# Substitutions in a minibinder against a bacterial deaminase-reductase domain protein

The target is a bifunctional deaminase-reductase C-terminal domain-containing protein from Bacillota.

Target sequence: MRNQRKIVLFIAQSLDGYIATKEDSLDWLFKVEGEGDNGYSEFLETIDTILLGKRTYDWIMKHEKGLFPYQNKGCYVFSRSTIGDKDHVTFVNEDIVHFTTSLKNEDGKNIWIVGGGDLLHTFLKEKLVDELILTVAPTIIGDGIPLFKAGHYQLDLSLKGARSFNQFIELHYTVKK

Starting minibinder: DEDEDEDEEEEGLAPQIRNLRRMVRRAAAEGDEEKLRDLYSYFLHYGEFSPEALKIADEIAELL

Modelled complex:
Amino acid sequence: MRNQRKIVLFIAQSLDGYIATKEDSLDWLFKVEGEGDNGYSEFLETIDTILLGKRTYDWIMKHEKGLFPYQNKGCYVFSRSTIGDKDHVTFVNEDIVHFTTSLKNEDGKNIWIVGGGDLLHTFLKEKLVDELILTVAPTIIGDGIPLFKAGHYQLDLSLKGARSFNQFIELHYTVKK
Amino acid sequence: DEDEDEDEEEEGLAPQIRNLRRMVRRAAAEGDEEKLRDLYSYFLHYGEFSPEALKIADEIAELL
């Protein structure tokens, strides 16, 4: 029997838990010296499917210049208003928990929950995330867009691994279910 | 890998960007299209929050 597919949150953050400044800036992240691509290509080999919110999808389509960044991956876009399919993506207008559970029961590699922030918050709150791979920059920015928004949820984690990429530390956690 | 850009101001402001740009140049020189596509998706993903990342994504798209 194949292992069930995992929903993986792969993302970078400041030491104090932010993914961007209030001005939507990542200057603090790129100032930090890493190593290679900090494991990005290795991570991409572990997934075959990507989940996006509509706002993130729209931003990608506005800027991708005819080259969809995830061409060789299954790609689902959660939207309550969009009808029809486009090349490379399937729009999903159904219950997120039900759709995601059904997707995990199919054969395949892992599934990357990309974002945006509201979709990530929903996945965390509904306990849909199975693993976290967090690349932590050695920076305290004090305020910004939090990775972990306030809410009425708690996730307990088990450490699966940790490694450094020069000044970054990658933390790999599994979520206790 | 001595082909560093002489723009010290930009290099001083973005060490990880410099590292990733070097990887793009190497992948292009080696004809490693798979690596170029990975780096393209990396920069485009961050492009919403980084004009510099978006600029690099555009540069990679021209190589593909």

All structures here are computer models, and the effects on binding are predicted from them rather than measured.

1. The F49R mutant is predicted to bind more tightly than the start and becomes the working design. In the binder's second helix, arginine keeps phenylalanine's contacts with target Ala20, Asp24 and Leu26, including a backbone hydrogen bond to Leu26. It adds a salt bridge to Asp24, the likely source of the gain.

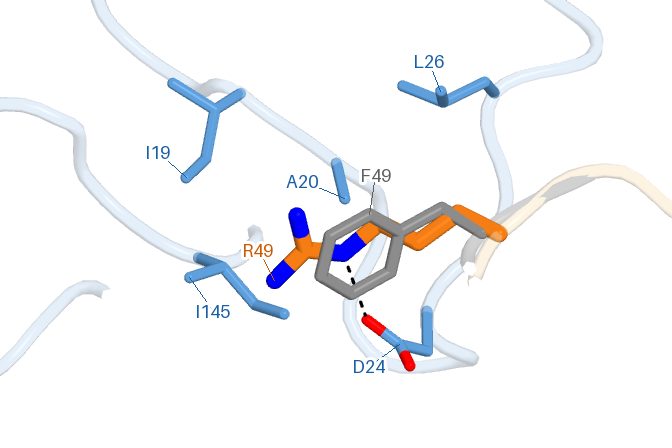
F49R beside target Ala20, Asp24 and Leu26, with the old side chain gray, the new one orange and target residues blue. Each close-up shows one of several predicted models, with close polar atoms joined by dashes; the text counts only contacts that most of the models share.

2. L54N ranks worse and is dropped. Leucine in the binder's third helix rests against target Trp59 and His63, whereas asparagine hardly reaches them. These rings probably favor a nonpolar neighbor.

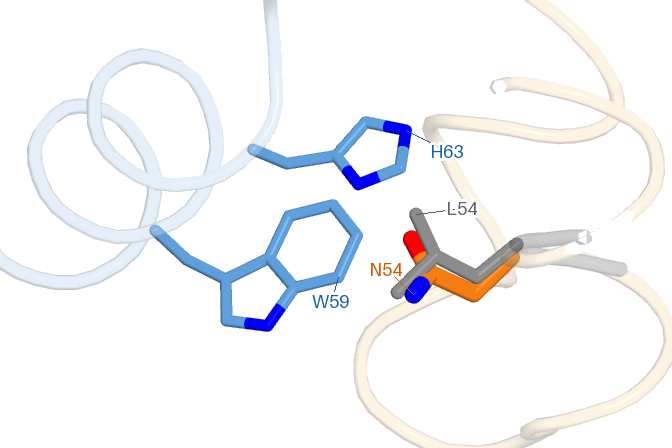
L54N near target Trp59 and His63.

3. K35N is predicted to be neutral, so lysine stays. The binder's second helix gives up a salt bridge to target Asp37 and a hydrogen bond to target Ser41. These bonds seem to contribute little, perhaps because water competes for the same groups.

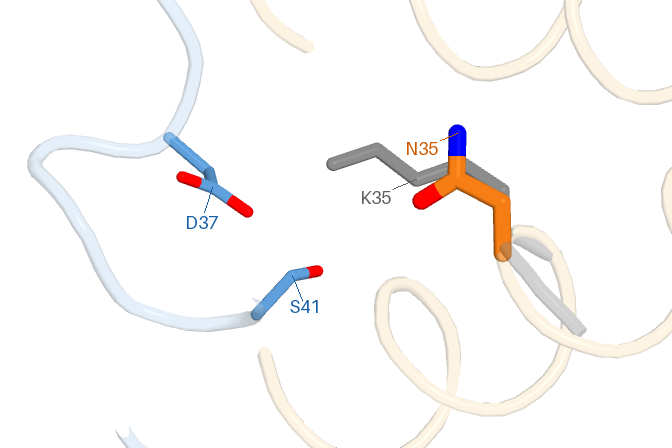
K35N with target Asp37 and Ser41.

4. With R37E and Y40N, computed binding goes down, and neither is kept. Binder Tyr40 lies against target Leu67 and Pro69 and hydrogen-bonds to the Leu67 backbone, while asparagine only grazes them. Binder position 37 makes marginal contact either way, so losing the tyrosine is the likelier cause, though the pair cannot establish that.

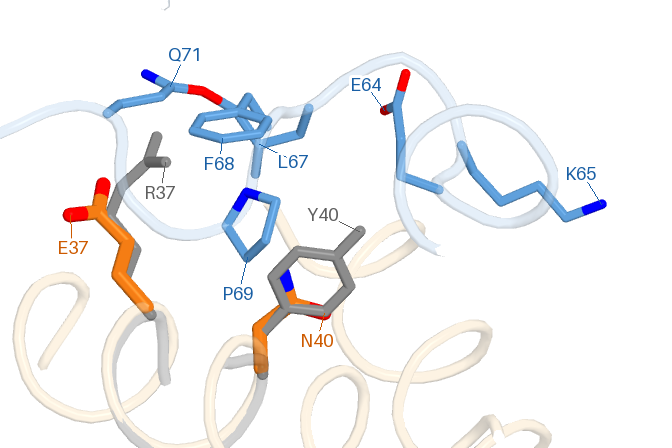
R37E and Y40N near target Leu67, Pro69 and Gln71.

5. G47Y with L64V ranks far worse and is discarded. The new tyrosine reaches target Phe30, but neighboring binder Tyr46 loses target Leu26 and Phe30, and binder Leu44 loses target Glu64. At the binder's end, valine still meets target Leu67. A bulky ring replacing glycine may displace its neighbors, although valine could share the blame.

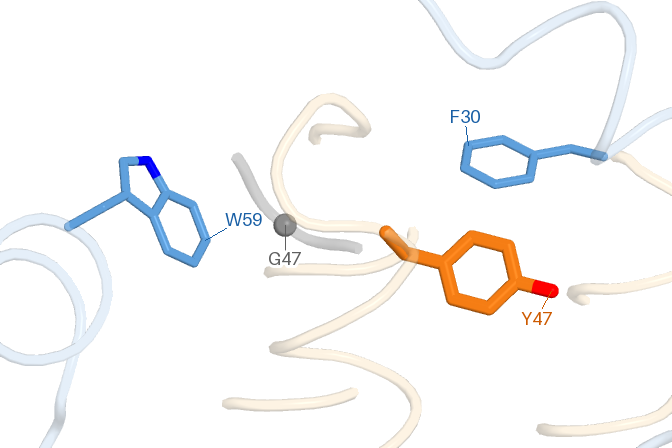
G47Y with target Phe30 and Trp59.

6. S50F leaves computed binding about the same and is not adopted. Serine in this binder loop touches target Phe30; phenylalanine also reaches target Leu26 and Asp27, while binder Tyr42 gains contact with Phe30. Extra contact alone does not guarantee a better prediction.

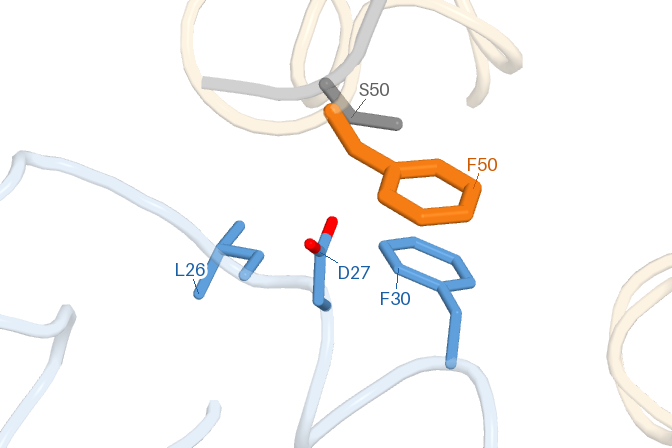
S50F beside target Leu26, Asp27 and Phe30.

7. The I17L mutant ranks level with the working design, which keeps isoleucine. Either side chain reaches from the binder's first helix to target Phe30, consistent with their similar size and nonpolar character.

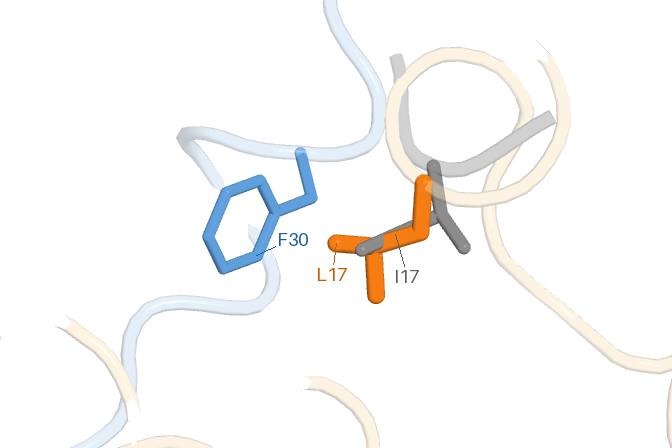
I17L next to target Phe30.

8. Y40W is predicted to be deleterious and is set aside. Tryptophan retains target Leu67 and Pro69 and adds Phe68, but loses the hydrogen bond to the Leu67 backbone. A new salt bridge from binder Glu48 to target Arg55 does not rescue the mutant. Tyrosine's hydroxyl may matter more here than a larger ring.

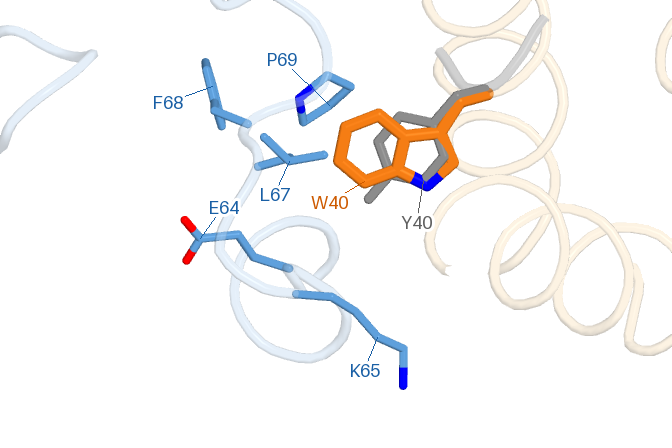
Y40W with target Leu67, Phe68 and Pro69.

9. Combining Y46I and E48V sends computed binding sharply down, so both are rejected. Binder Tyr46 spans target Leu26, Leu29 and Phe30, but isoleucine reaches only Phe30. Valine keeps glutamate's contact with target Trp59. Poorer coverage of the nonpolar patch may be responsible, and two beta-branched residues could also destabilize the second helix.

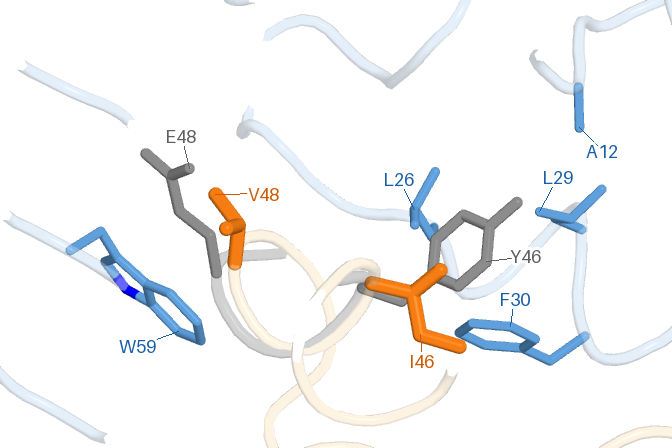
Y46I and E48V among target Leu26, Leu29, Phe30 and Trp59.

10. The mutant carrying E48R and R49F is predicted to bind more weakly and is dropped. Binder position 48 still touches target Trp59 and no longer puts a negative charge near target Asp24. However, restoring phenylalanine removes the salt bridge to Asp24, plausibly undoing the earlier gain.

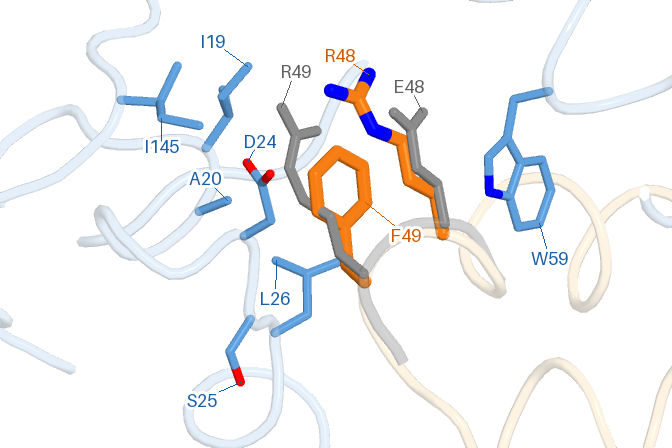
E48R and R49F near target Asp24, Leu26 and Trp59.

11. D38W plus Y40P ranks far worse, leaving the working design unchanged. Tryptophan spreads over target Asp37, Tyr40, Ser41 and Leu44 but lacks aspartate's hydrogen bond to target Ser41. Proline makes no lasting target contact, forfeiting Leu67 and Pro69, and may distort the binder's second helix. Either substitution could contribute.

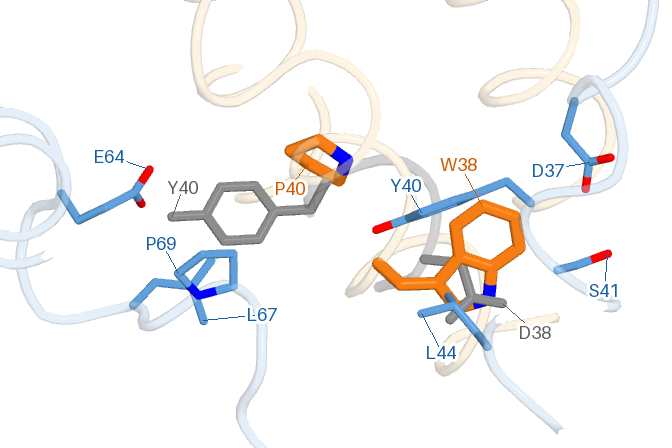
D38W and Y40P with target Ser41, Leu44, Leu67 and Pro69.

12. With Y42W and L64M, computed binding goes up, and both enter the working design. Binder Tyr42 touched target Tyr40, while the larger tryptophan bridges that residue and target Phe30. Methionine preserves the terminal contact with target Leu67. Linking the aromatic residues is a plausible explanation, but neither substitution is tested alone.

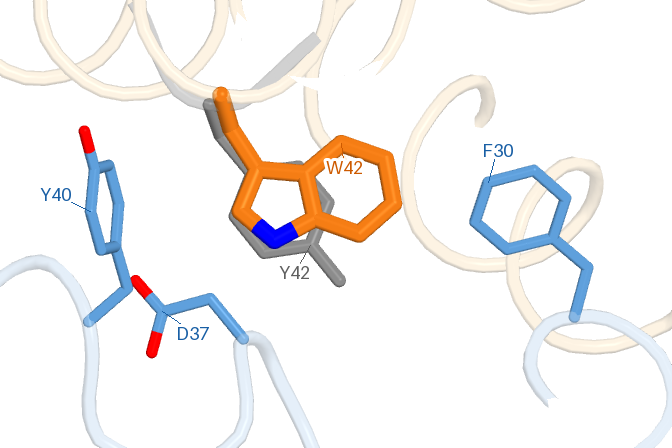
Y42W among target Phe30, Asp37 and Tyr40.

13. Together, L20Q and D38E are predicted to be deleterious and are not retained. Glutamine in the first helix still meets target Asp37. Glutamate keeps the hydrogen bond to target Ser41 but brings its charge close to Asp37, and binder Lys35 loses its bonds to both. Repulsion may contribute, as may the loss of leucine's nonpolar surface.

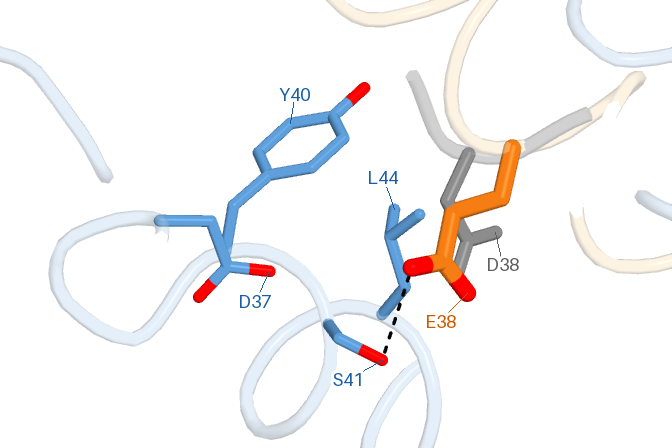
D38E beside target Asp37, Ser41 and Leu44.

14. The S41Y mutant is predicted to bind much more weakly, so serine stays. Both side chains touch target Pro69 and Tyr70, but only serine hydrogen-bonds to target Tyr40. Binder Tyr46 also loses target Leu29. This second-helix site appears to suit a small polar group, with little room for a ring.

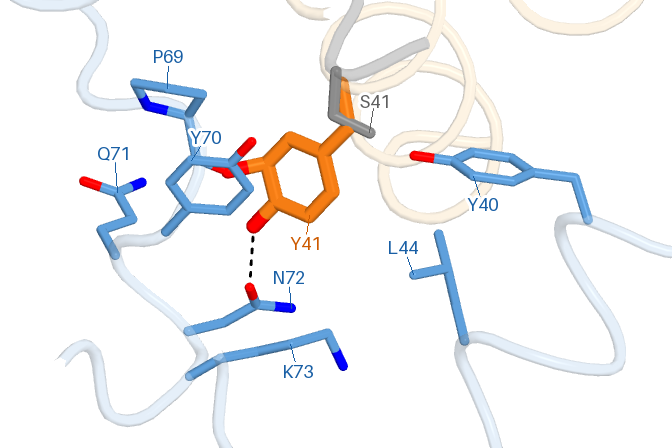
S41Y with target Tyr40, Pro69 and Tyr70.

15. I17V with E48V ranks worse and is discarded. The valines maintain contact with target Phe30 and Trp59, respectively, but the salt bridge that binder Glu48 makes to target Arg55 in this working design disappears. Binder Tyr46 and Arg49 also lose target Leu29 and Ala20, respectively. Lost charge pairing and a looser fit are both possible causes.

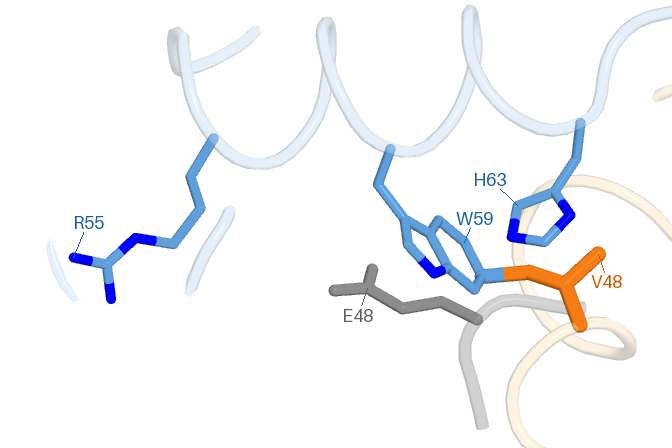
E48V near target Arg55, Trp59 and His63.

16. Pairing I17L with L44M is predicted to be beneficial, and both join the working design. Binder Leu17 still meets target Phe30. Methionine keeps target Trp59, Glu64 and Pro69 but loses His63, while binder Arg37 gains target Asn72. Since I17L was neutral in an earlier background, flexible methionine may be responsible, though the contacts do not clearly explain the gain.

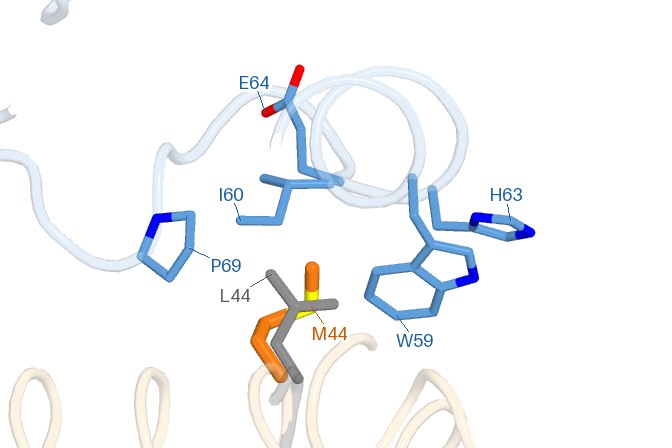
L44M among target Trp59, His63, Glu64 and Pro69.

17. M44F and L54M together leave computed binding essentially unchanged, and neither is carried forward. Phenylalanine adds target Ile60 and His63, while binder position 54 keeps target Trp59 but loses His63. The changes may offset each other, or each may matter little.

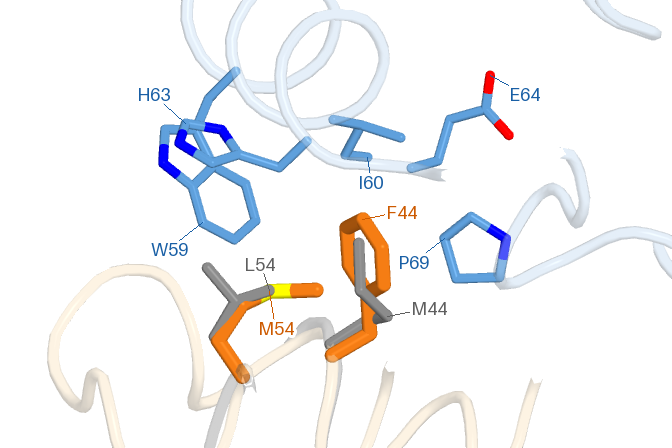
M44F and L54M with target Trp59, Ile60 and His63.

18. Q16E with Y40N ranks far worse and is rejected. This mutant cannot be placed reliably on the target, so its contacts are unknown. In the working design, binder Gln16 hydrogen-bonds to target Asn38 and the backbones of Phe30 and Val32, and binder Tyr40 holds target Leu67 and Pro69. Disturbing both sites may remove separate anchors at once.

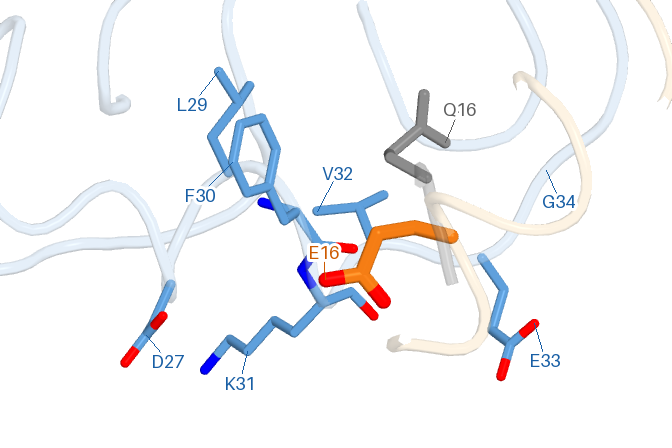
Q16E near target Phe30, Val32 and Glu33, with the mutant laid onto the working design's pose.

The best design overall is mutant 16, which carries I17L, Y42W, L44M, F49R and L64M. It ranks far better than the start, and its interface is modelled with confidence.

Final sequence: DEDEDEDEEEEGLAPQLRNLRRMVRRAAAEGDEEKLRDLYSWFMHYGERSPEALKIADEIAELM

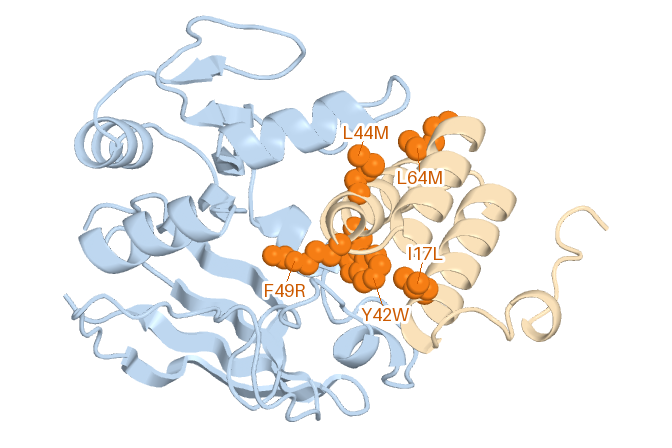
The final complex, with the target pale blue, the binder pale orange and side chains that differ from the start as orange spheres.

The predictions favor a binder whose second helix carries most of the interface and covers the target's nonpolar patches. Binder Trp42 and Tyr46, joined by Leu17 from the first helix, gather around target Phe30. Nonpolar side chains at binder positions 44 and 54 cover target Trp59, and binder Met64 lies against target Leu67.

The favored polar contacts are specific: arginine at binder position 49 for target Asp24, tyrosine at 40 for the target Leu67 backbone, and a small serine at 41 for target Tyr40. Binder Gln16, Asp38, Tyr46, Gly47 and Glu48 also seem worth keeping, although that evidence comes only from paired substitutions. Binder positions 35 and 50 each tolerate the replacement tried.

The predictions disfavor a large ring at binder position 41, asparagine at 54 and replacing the tyrosine at 40. Less certainly, they argue against bulk at 47, proline or added beta-branched residues in the second helix, and extending a negative charge toward target Asp37.